The target was the DUF465 domain-containing protein from Pseudomonas.

Target sequence: MVAEHNLHKDFPDKVQKFEELRQNNPEFAKLIEQYDALDQEILEIEGMVENSGDEELNRCRRERVVIKDKIARELQGS

Starting antibody Fv, with each chain numbered sequentially: VH: QITLKESGPTLVKPTQTLTLTCTVSGFYVEYYYVNWIRQPPGKALEWLGVIDNKGNKDYNAAFMSRLTITKDNSKNQVVLTMNNMDPVDTATYYCARTPFRYPWTPLDYWGQGTLVTVSS VL: DIQMTQSPSSLSASVGDRVTITCKASQDIDDWLAWYQQKPGKAPKLLIYDASTLQTGVPDRFSGSGYGTDFTFTISSLQPEDIATYFCQQYDDYPRTFGQGTKLEIK

Co-folded model of the target and the binder:
Amino acid sequence: MVAEHNLHKDFPDKVQKFEELRQNNPEFAKLIEQYDALDQEILEIEGMVENSGDEELNRCRRERVVIKDKIARELQGS
Amino acid sequence: QITLKESGPTLVKPTQTLTLTCTVSGFYVEYYYVNWIRQPPGKALEWLGVIDNKGNKDYNAAFMSRLTITKDNSKNQVVLTMNNMDPVDTATYYCARTPFRYPWTPLDYWGQGTLVTVSS
Amino acid sequence: DIQMTQSPSSLSASVGDRVTITCKASQDIDDWLAWYQQKPGKAPKLLIYDASTLQTGVPDRFSGSGYGTDFTFTISSLQPEDIATYFCQQYDDYPRTFGQGTKLEIK
Repeated sequence: MVAEHNLHKDFPDKVQKFEELRQNNPEFAKLIEQYDALDQEILEIEGMVENSGDEELNRCRRERVVIKDKIARELQGS
Repeated sequence: QITLKESGPTLVKPTQTLTLTCTVSGFYVEYYYVNWIRQPPGKALEWLGVIDNKGNKDYNAAFMSRLTITKDNSKNQVVLTMNNMDPVDTATYYCARTPFRYPWTPLDYWGQGTLVTVSS
Repeated sequence: DIQMTQSPSSLSASVGDRVTITCKASQDIDDWLAWYQQKPGKAPKLLIYDASTLQTGVPDRFSGSGYGTDFTFTISSLQPEDIATYFCQQYDDYPRTFGQGTKLEIK
């Protein structure tokens, strides 16, 4: 839900295509689940009192960008 | 430095229960998934199952009736238990972790493996 | 189960040669495929994931390509330290499955 809302803001002209793919394309649904999981992991690490896990945070942030790019390509039909 | 190490090597008799412990260093099993994989002599690797950061498990259906994966966050260990061992279960057993908290992800660090022999 | 068919099962090449190994999936797995290196007596090491993404710290002489069912792993210029067994793994569906491996030797 939270990740889906953020993705709709990033691709406002693709919301209908997004929902069509989510319902009908299992591989697209996996990309959305990956994005949600990375977003939640990032929020969890950022919420820690001490600044431990910087390497893990950077790894998750980089992967979130990769997954978002894959989502964008699917929304564009590439 | 990230490492995983399986206990053993182990010799078990047919019908006995195998218990293997994966001890990890350089990360906490509380935050990462850990998988078990085996390789019978001369055959391809077989994925056995995974335990996620929350303690949820997913097992290969072929082994699910006799396989249990558990973990102990305080000891930084993951334990494989496989009941009713048979000579065909003779293999090298590995534990391995994933870098992300979803199923569709590779195994970024592996243990060196431990030989399990099932023989009378 | 998704079957991964890897070829060749063994390969002998000279230092500096281009080496190519293939995996074929029994069904479309998009790009959910990894390549591993395992040296005798050592832990397997992740080289490439998502078919073509190089793992951090892996030399760029290693590469991967493919989408769907046919995947290729390449070493652009073989080095002596590349002697190992290489195997692919799909993670599109359960159970995760592996190619049988390719044993790479230096002539």

All structures here were predicted, and the binding outcomes were computed from them rather than measured.

The first mutant combined heavy Y102V with light D50G and was predicted to bind far worse than the starting design, its parent. Heavy Tyr102, in CDR-H3, had rested against Gln34, Ala37 and Leu38 on a target helix, while light Asp50, in CDR-L2, had paired with target Lys70 despite lying near the acidic target Glu63. The mutant could not be placed reliably, and either the lost ring or the lost charge may have mattered.

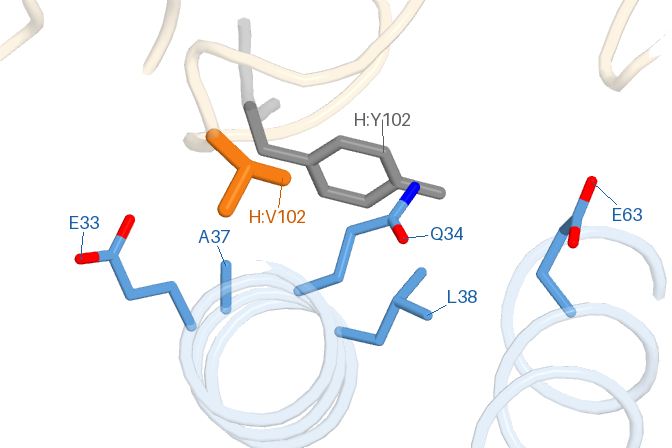
Heavy Y102V is shown near target Gln34, Ala37 and Leu38, with the old side chain gray, the new one orange and target residues blue. Here and below, any dashes link polar atoms that lie close in one sampled model; some don't hold up in repeat predictions, and the text doesn't count them.

Heavy R101N with heavy Y102M also gave a much poorer predicted binder. Heavy Arg101, in CDR-H3, had formed salt bridges to target Glu41 and Glu44, which a short, neutral asparagine could not supply. No dependable pose emerged, and that loss could not be separated from removal of the neighbouring tyrosine.

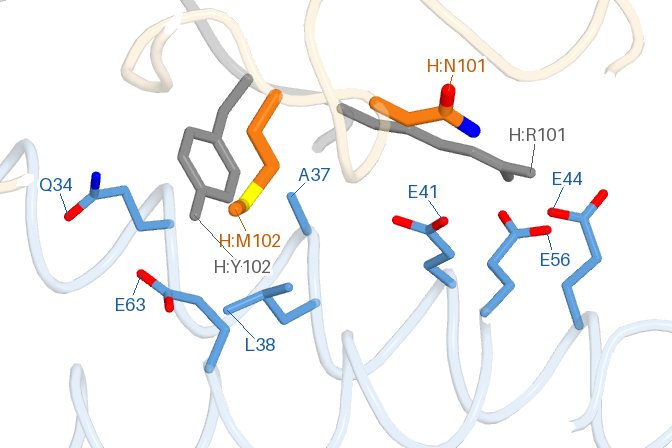
Heavy R101N and Y102M are laid onto the parent's pose near target Gln34, Leu38, Glu41 and Glu44.

With heavy R101Y alone, predicted affinity was lower. The tyrosine's contacts were uncertain because the model settled on no convincing complex, but the result suggested that target Glu41 and Glu44, a helical turn apart, favored a positive partner.

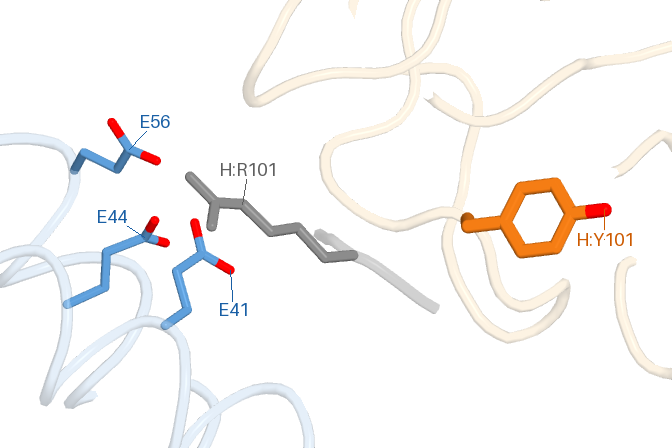
Heavy R101Y is laid onto the parent's pose beside target Glu41 and Glu44.

Heavy T98N together with light Q55E was predicted to bind far more tightly, and this mutant became the parent. Neither position, in CDR-H3 and CDR-L2 respectively, touched the target consistently before or after. The contacts therefore did not explain the gain, and neither substitution could be credited alone.

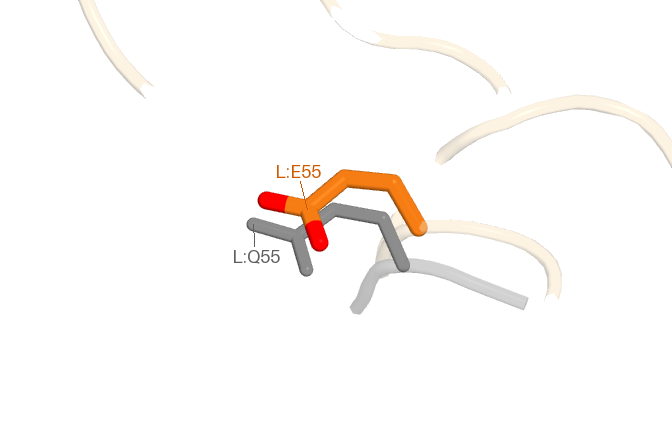
Light Q55E is shown with no target residue close enough to be drawn.

Heavy R97S plus heavy F100W, both in CDR-H3, was expected to be a much weaker binder. Heavy Arg97 had sat near the similarly charged target Arg59, and heavy Phe100 had nestled among target Leu38, Arg59, Cys60 and Glu63. Serine might have eased repulsion while tryptophan overfilled the site, but without a trustworthy pose this remained conjecture.

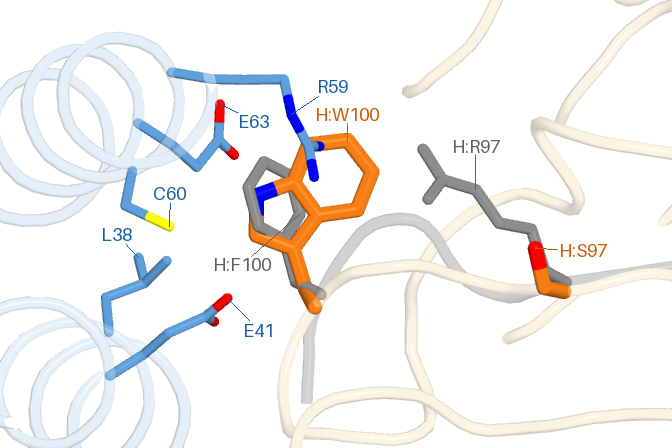
Heavy R97S and F100W are laid onto the parent's pose near target Leu38, Arg59, Cys60 and Glu63.

The heavy W104I mutant was predicted to bind more weakly. The broad indole of heavy Trp104, in CDR-H3, had covered target Lys30, Glu33 and Gln34, whereas isoleucine reached only Lys30. Heavy Arg101 gained a backbone hydrogen bond to target Glu41 and heavy Tyr102 met target Ala37, apparently without making up for the lost surface.

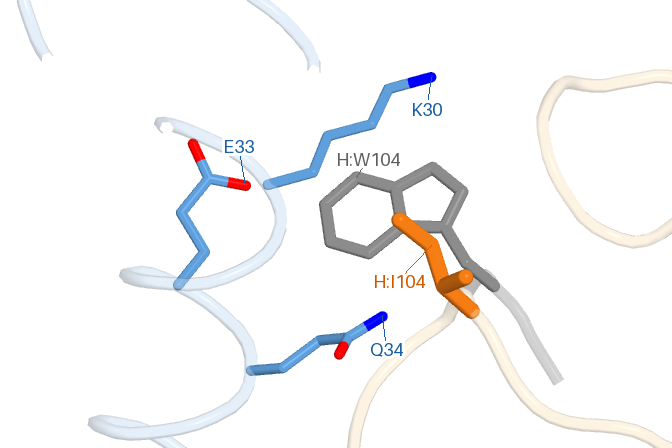
Heavy W104I is shown against target Lys30, Glu33 and Gln34.

Light W32D, in CDR-L1, produced a better predicted binder and was carried forward. The tryptophan had hydrogen-bonded to target Glu27 and leaned on target Lys30 and Gln34; the aspartate instead formed a salt bridge with Lys30. Light Asp92 lost its backbone hydrogen bond to that lysine but also its unfavorable closeness to target Glu27, and light Asp50 lost its bridge to target Lys70. Charge pairing at target Lys30 plausibly outweighed what was given up.

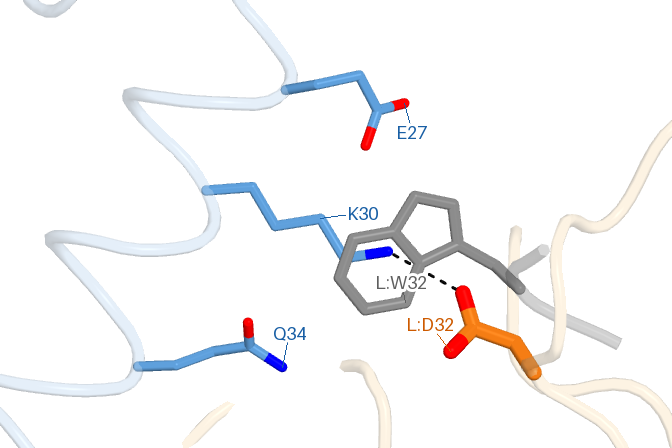
Light W32D is shown with target Glu27, Lys30 and Gln34.

Heavy W104I, repeated on this new parent, was predicted to bind far worse. Isoleucine now only grazed target Lys30 and Gln34, and light Asp32 and Asp92 both lost their salt bridges to that lysine. The heavy-chain indole may thus have helped hold the lysine where the light chain could reach it.

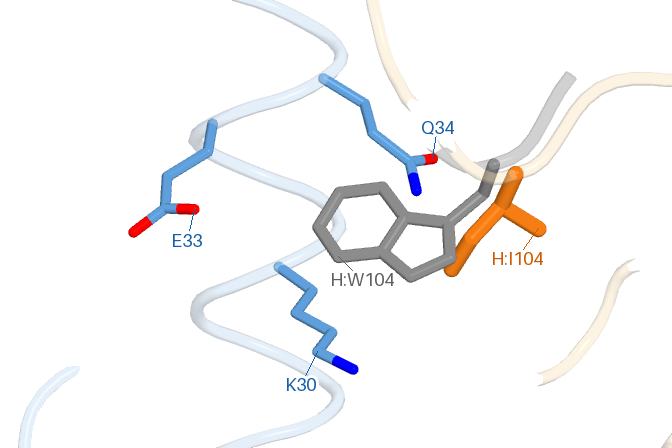
Heavy W104I is shown beside target Lys30, Glu33 and Gln34.

Predicted affinity was also much lower when heavy R101P accompanied heavy W104I. In the parent, heavy Arg101 had lain against target Glu41 and paired with Glu44, while heavy Trp104 covered target Lys30, Glu33 and Gln34. The mutant had no reliable placement. Besides removing a charge, proline may have constrained a loop already deprived of its largest side chain.

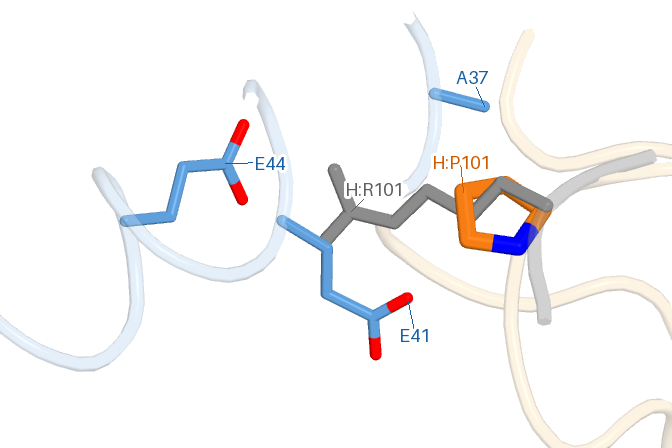
Heavy R101P is laid onto the parent's pose near target Ala37, Glu41 and Glu44.

Heavy Y31H with heavy D108L was predicted to bind better, and both substitutions were kept. Heavy residue 31, in CDR-H1, merely brushed target Glu44 in either form. In CDR-H3, heavy Leu108 packed against target Arg59, where the aspartate had made a salt bridge. Elsewhere, heavy Ile2 gained packing and heavy Tyr109 a hydrogen bond at target Glu56, heavy Tyr32 settled against target Glu41, and heavy Arg97 was no longer close to target Arg59. This wider adjustment may have supplied the gain, though neither substitution was tested alone.

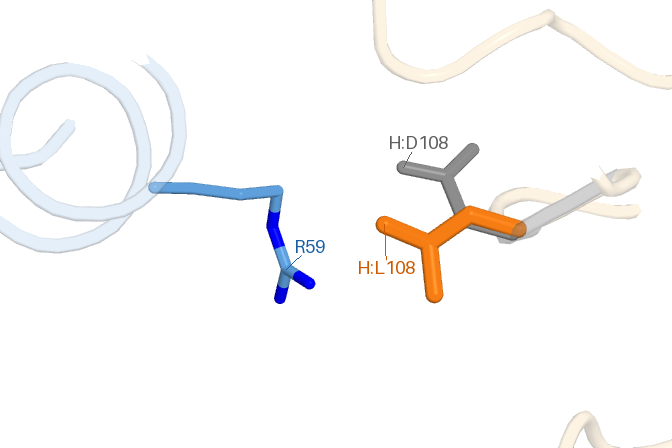
Heavy D108L is shown next to target Arg59.

The heavy R101F mutant was expected to be a weaker binder than this parent. Phenylalanine spread over target Ala37, Gln40, Glu41 and Glu44 and made a backbone hydrogen bond to Glu41, but the arginine's salt bridge to target Glu44 was gone. As with tyrosine earlier, an aromatic ring seemed a poor exchange for positive charge, even with broader packing.

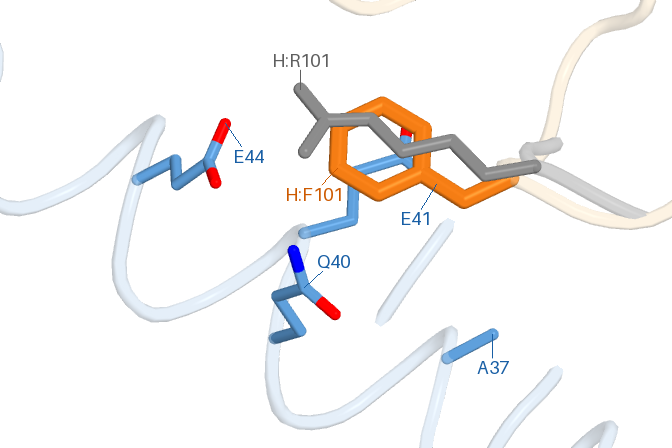
Heavy R101F is shown with target Ala37, Gln40, Glu41 and Glu44.

Combining the reversion heavy H31Y with heavy W104R made a far poorer predicted binder. Heavy residue 31 still only skimmed target Glu44. Heavy Arg104 found a salt bridge to target Glu27, but gave up the indole's packing and brought positive charge near target Lys30, which lost its bridges to light Asp32 and Asp92. Disruption around that lysine looked the likelier cause.

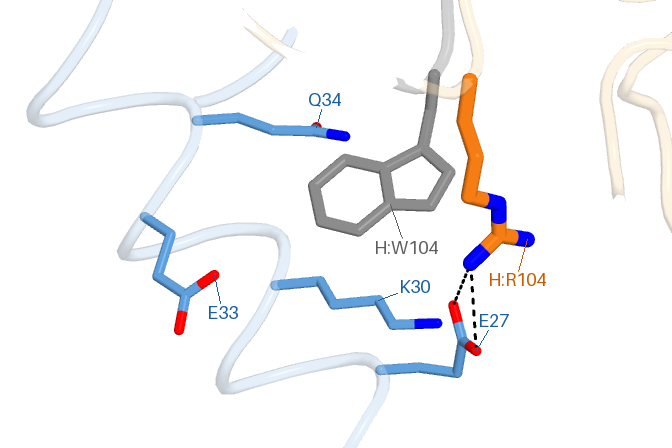
Heavy W104R is shown among target Glu27, Lys30, Glu33 and Gln34.

On its own, heavy Y102M was predicted to bind much more weakly. Methionine touched target Gln34 and Leu38 just as tyrosine had, so the contacts did not account for the drop. Perhaps a flat, rigid ring fitted this helical face more closely than a flexible chain could.

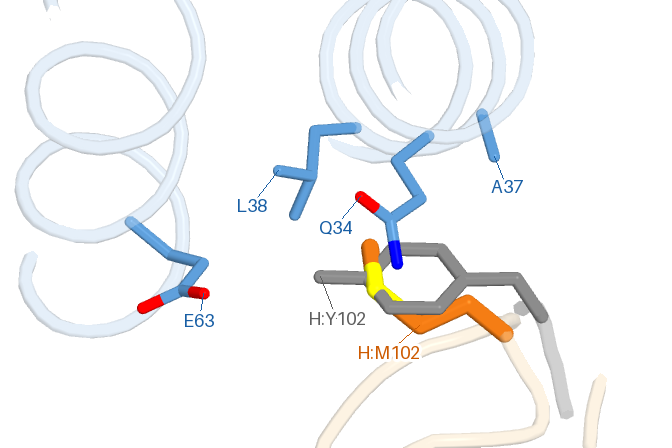
Heavy Y102M is shown against target Gln34, Ala37 and Leu38.

For heavy F100M with heavy Y102G, predicted affinity was far lower. Heavy Met100 retained target Leu38, Arg59 and Glu63 but missed Cys60, while heavy Gly102 left target Gln34 and Leu38 and scarcely reached Ala37. Heavy Tyr109 also stopped packing against target Glu56, although heavy Arg101 gained a backbone hydrogen bond to target Glu41. Removing both rings probably left the centre of the interface underfilled.

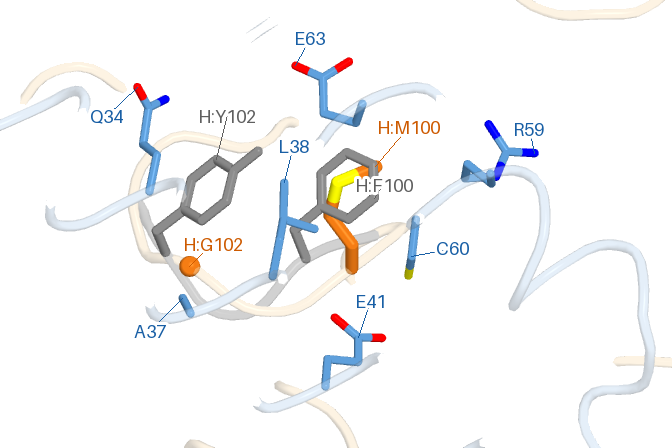
Heavy F100M and Y102G are shown with target Gln34, Ala37, Leu38, Arg59, Cys60 and Glu63.

Heavy Y32E plus heavy R101N was predicted to bind much worse. Heavy Tyr32, in CDR-H1, had packed against target Glu41 and hydrogen-bonded to it, and heavy Arg101 had paired with target Glu44. No credible pose was obtained, but adding a carboxylate while removing a positive charge presumably made this acidic patch repulsive.

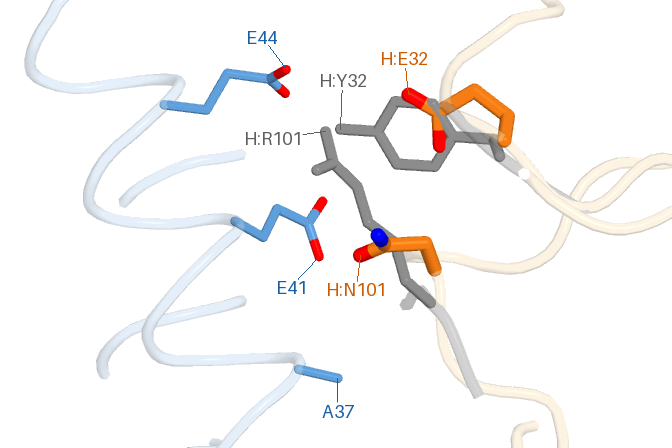
Heavy Y32E and R101N are laid onto the parent's pose near target Ala37, Glu41 and Glu44.

The mutant carrying heavy W104Q and heavy Y109M was expected to be a far weaker binder. Glutamine kept only target Lys30 from the tryptophan's footprint, and methionine hardly reached target Glu56, where the CDR-H3 tyrosine had packed and hydrogen-bonded. Heavy Phe100 exchanged target Arg59, Cys60 and Glu63 for Ala37, while heavy Tyr102 picked up target Glu33, suggesting that the loop had slipped across the surface.

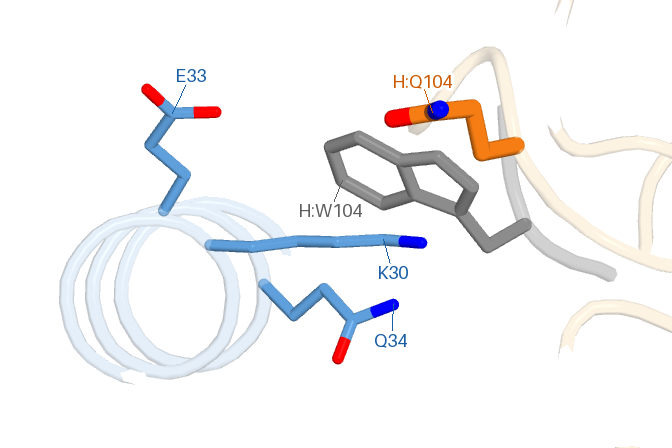
Heavy W104Q is shown beside target Lys30, Glu33 and Gln34.

Heavy P99L with heavy F100R gave a much poorer predicted binder. Heavy residue 99, in CDR-H3, made only glancing contact either way. Heavy Arg100 replaced the phenylalanine's packing with salt bridges to target Glu41, Glu56 and Glu63, but lay near target Arg59. Heavy Leu108 lost its packing on that target arginine, and target Glu56 lost its packing with heavy Ile2 and hydrogen bond with heavy Tyr109. The new ion pairs apparently could not repay the repulsion and lost fit.

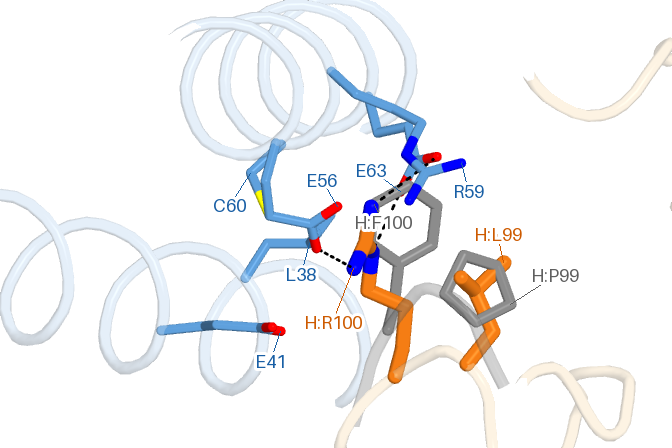
Heavy P99L and F100R are shown near target Glu41, Glu56, Arg59 and Glu63.

The best design overall carried heavy Y31H, T98N and D108L with light W32D and Q55E. It was predicted to bind far better than the start, with a confidently modelled interface.

Final sequence: VH: QITLKESGPTLVKPTQTLTLTCTVSGFYVEHYYVNWIRQPPGKALEWLGVIDNKGNKDYNAAFMSRLTITKDNSKNQVVLTMNNMDPVDTATYYCARNPFRYPWTPLLYWGQGTLVTVSS VL: DIQMTQSPSSLSASVGDRVTITCKASQDIDDDLAWYQQKPGKAPKLLIYDASTLETGVPDRFSGSGYGTDFTFTISSLQPEDIATYFCQQYDDYPRTFGQGTKLEIK

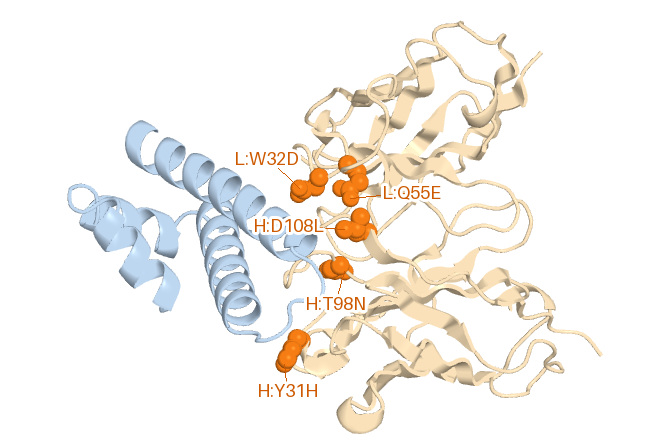
The whole final complex is shown with the target pale blue, the binder pale orange and side chains that differ from the start as orange spheres.

Taken together, the predictions favored an aromatic CDR-H3 core on the target's helices: heavy Phe100 against target Leu38, Arg59, Cys60 and Glu63, heavy Tyr102 against target Gln34 and Leu38, and heavy Trp104 across target Lys30, Glu33 and Gln34. Single substitutions supported the tyrosine and tryptophan, whereas the phenylalanine was changed only in pairs. Around this core they favored complementary charge, with positive heavy Arg101 at target Glu41 and Glu44, and acidic light Asp32 and Asp92 at target Lys30.

The final model also placed heavy Tyr32 at target Glu41, heavy Arg97 and Tyr109 at target Glu56, and hydrophobic heavy Leu108 and acidic light Glu55 at target Arg59, though their separate contributions were not established. The predictions disfavored replacing the core rings with smaller, flexible or charged side chains, or making heavy residue 101 neutral, even when the replacement added contacts.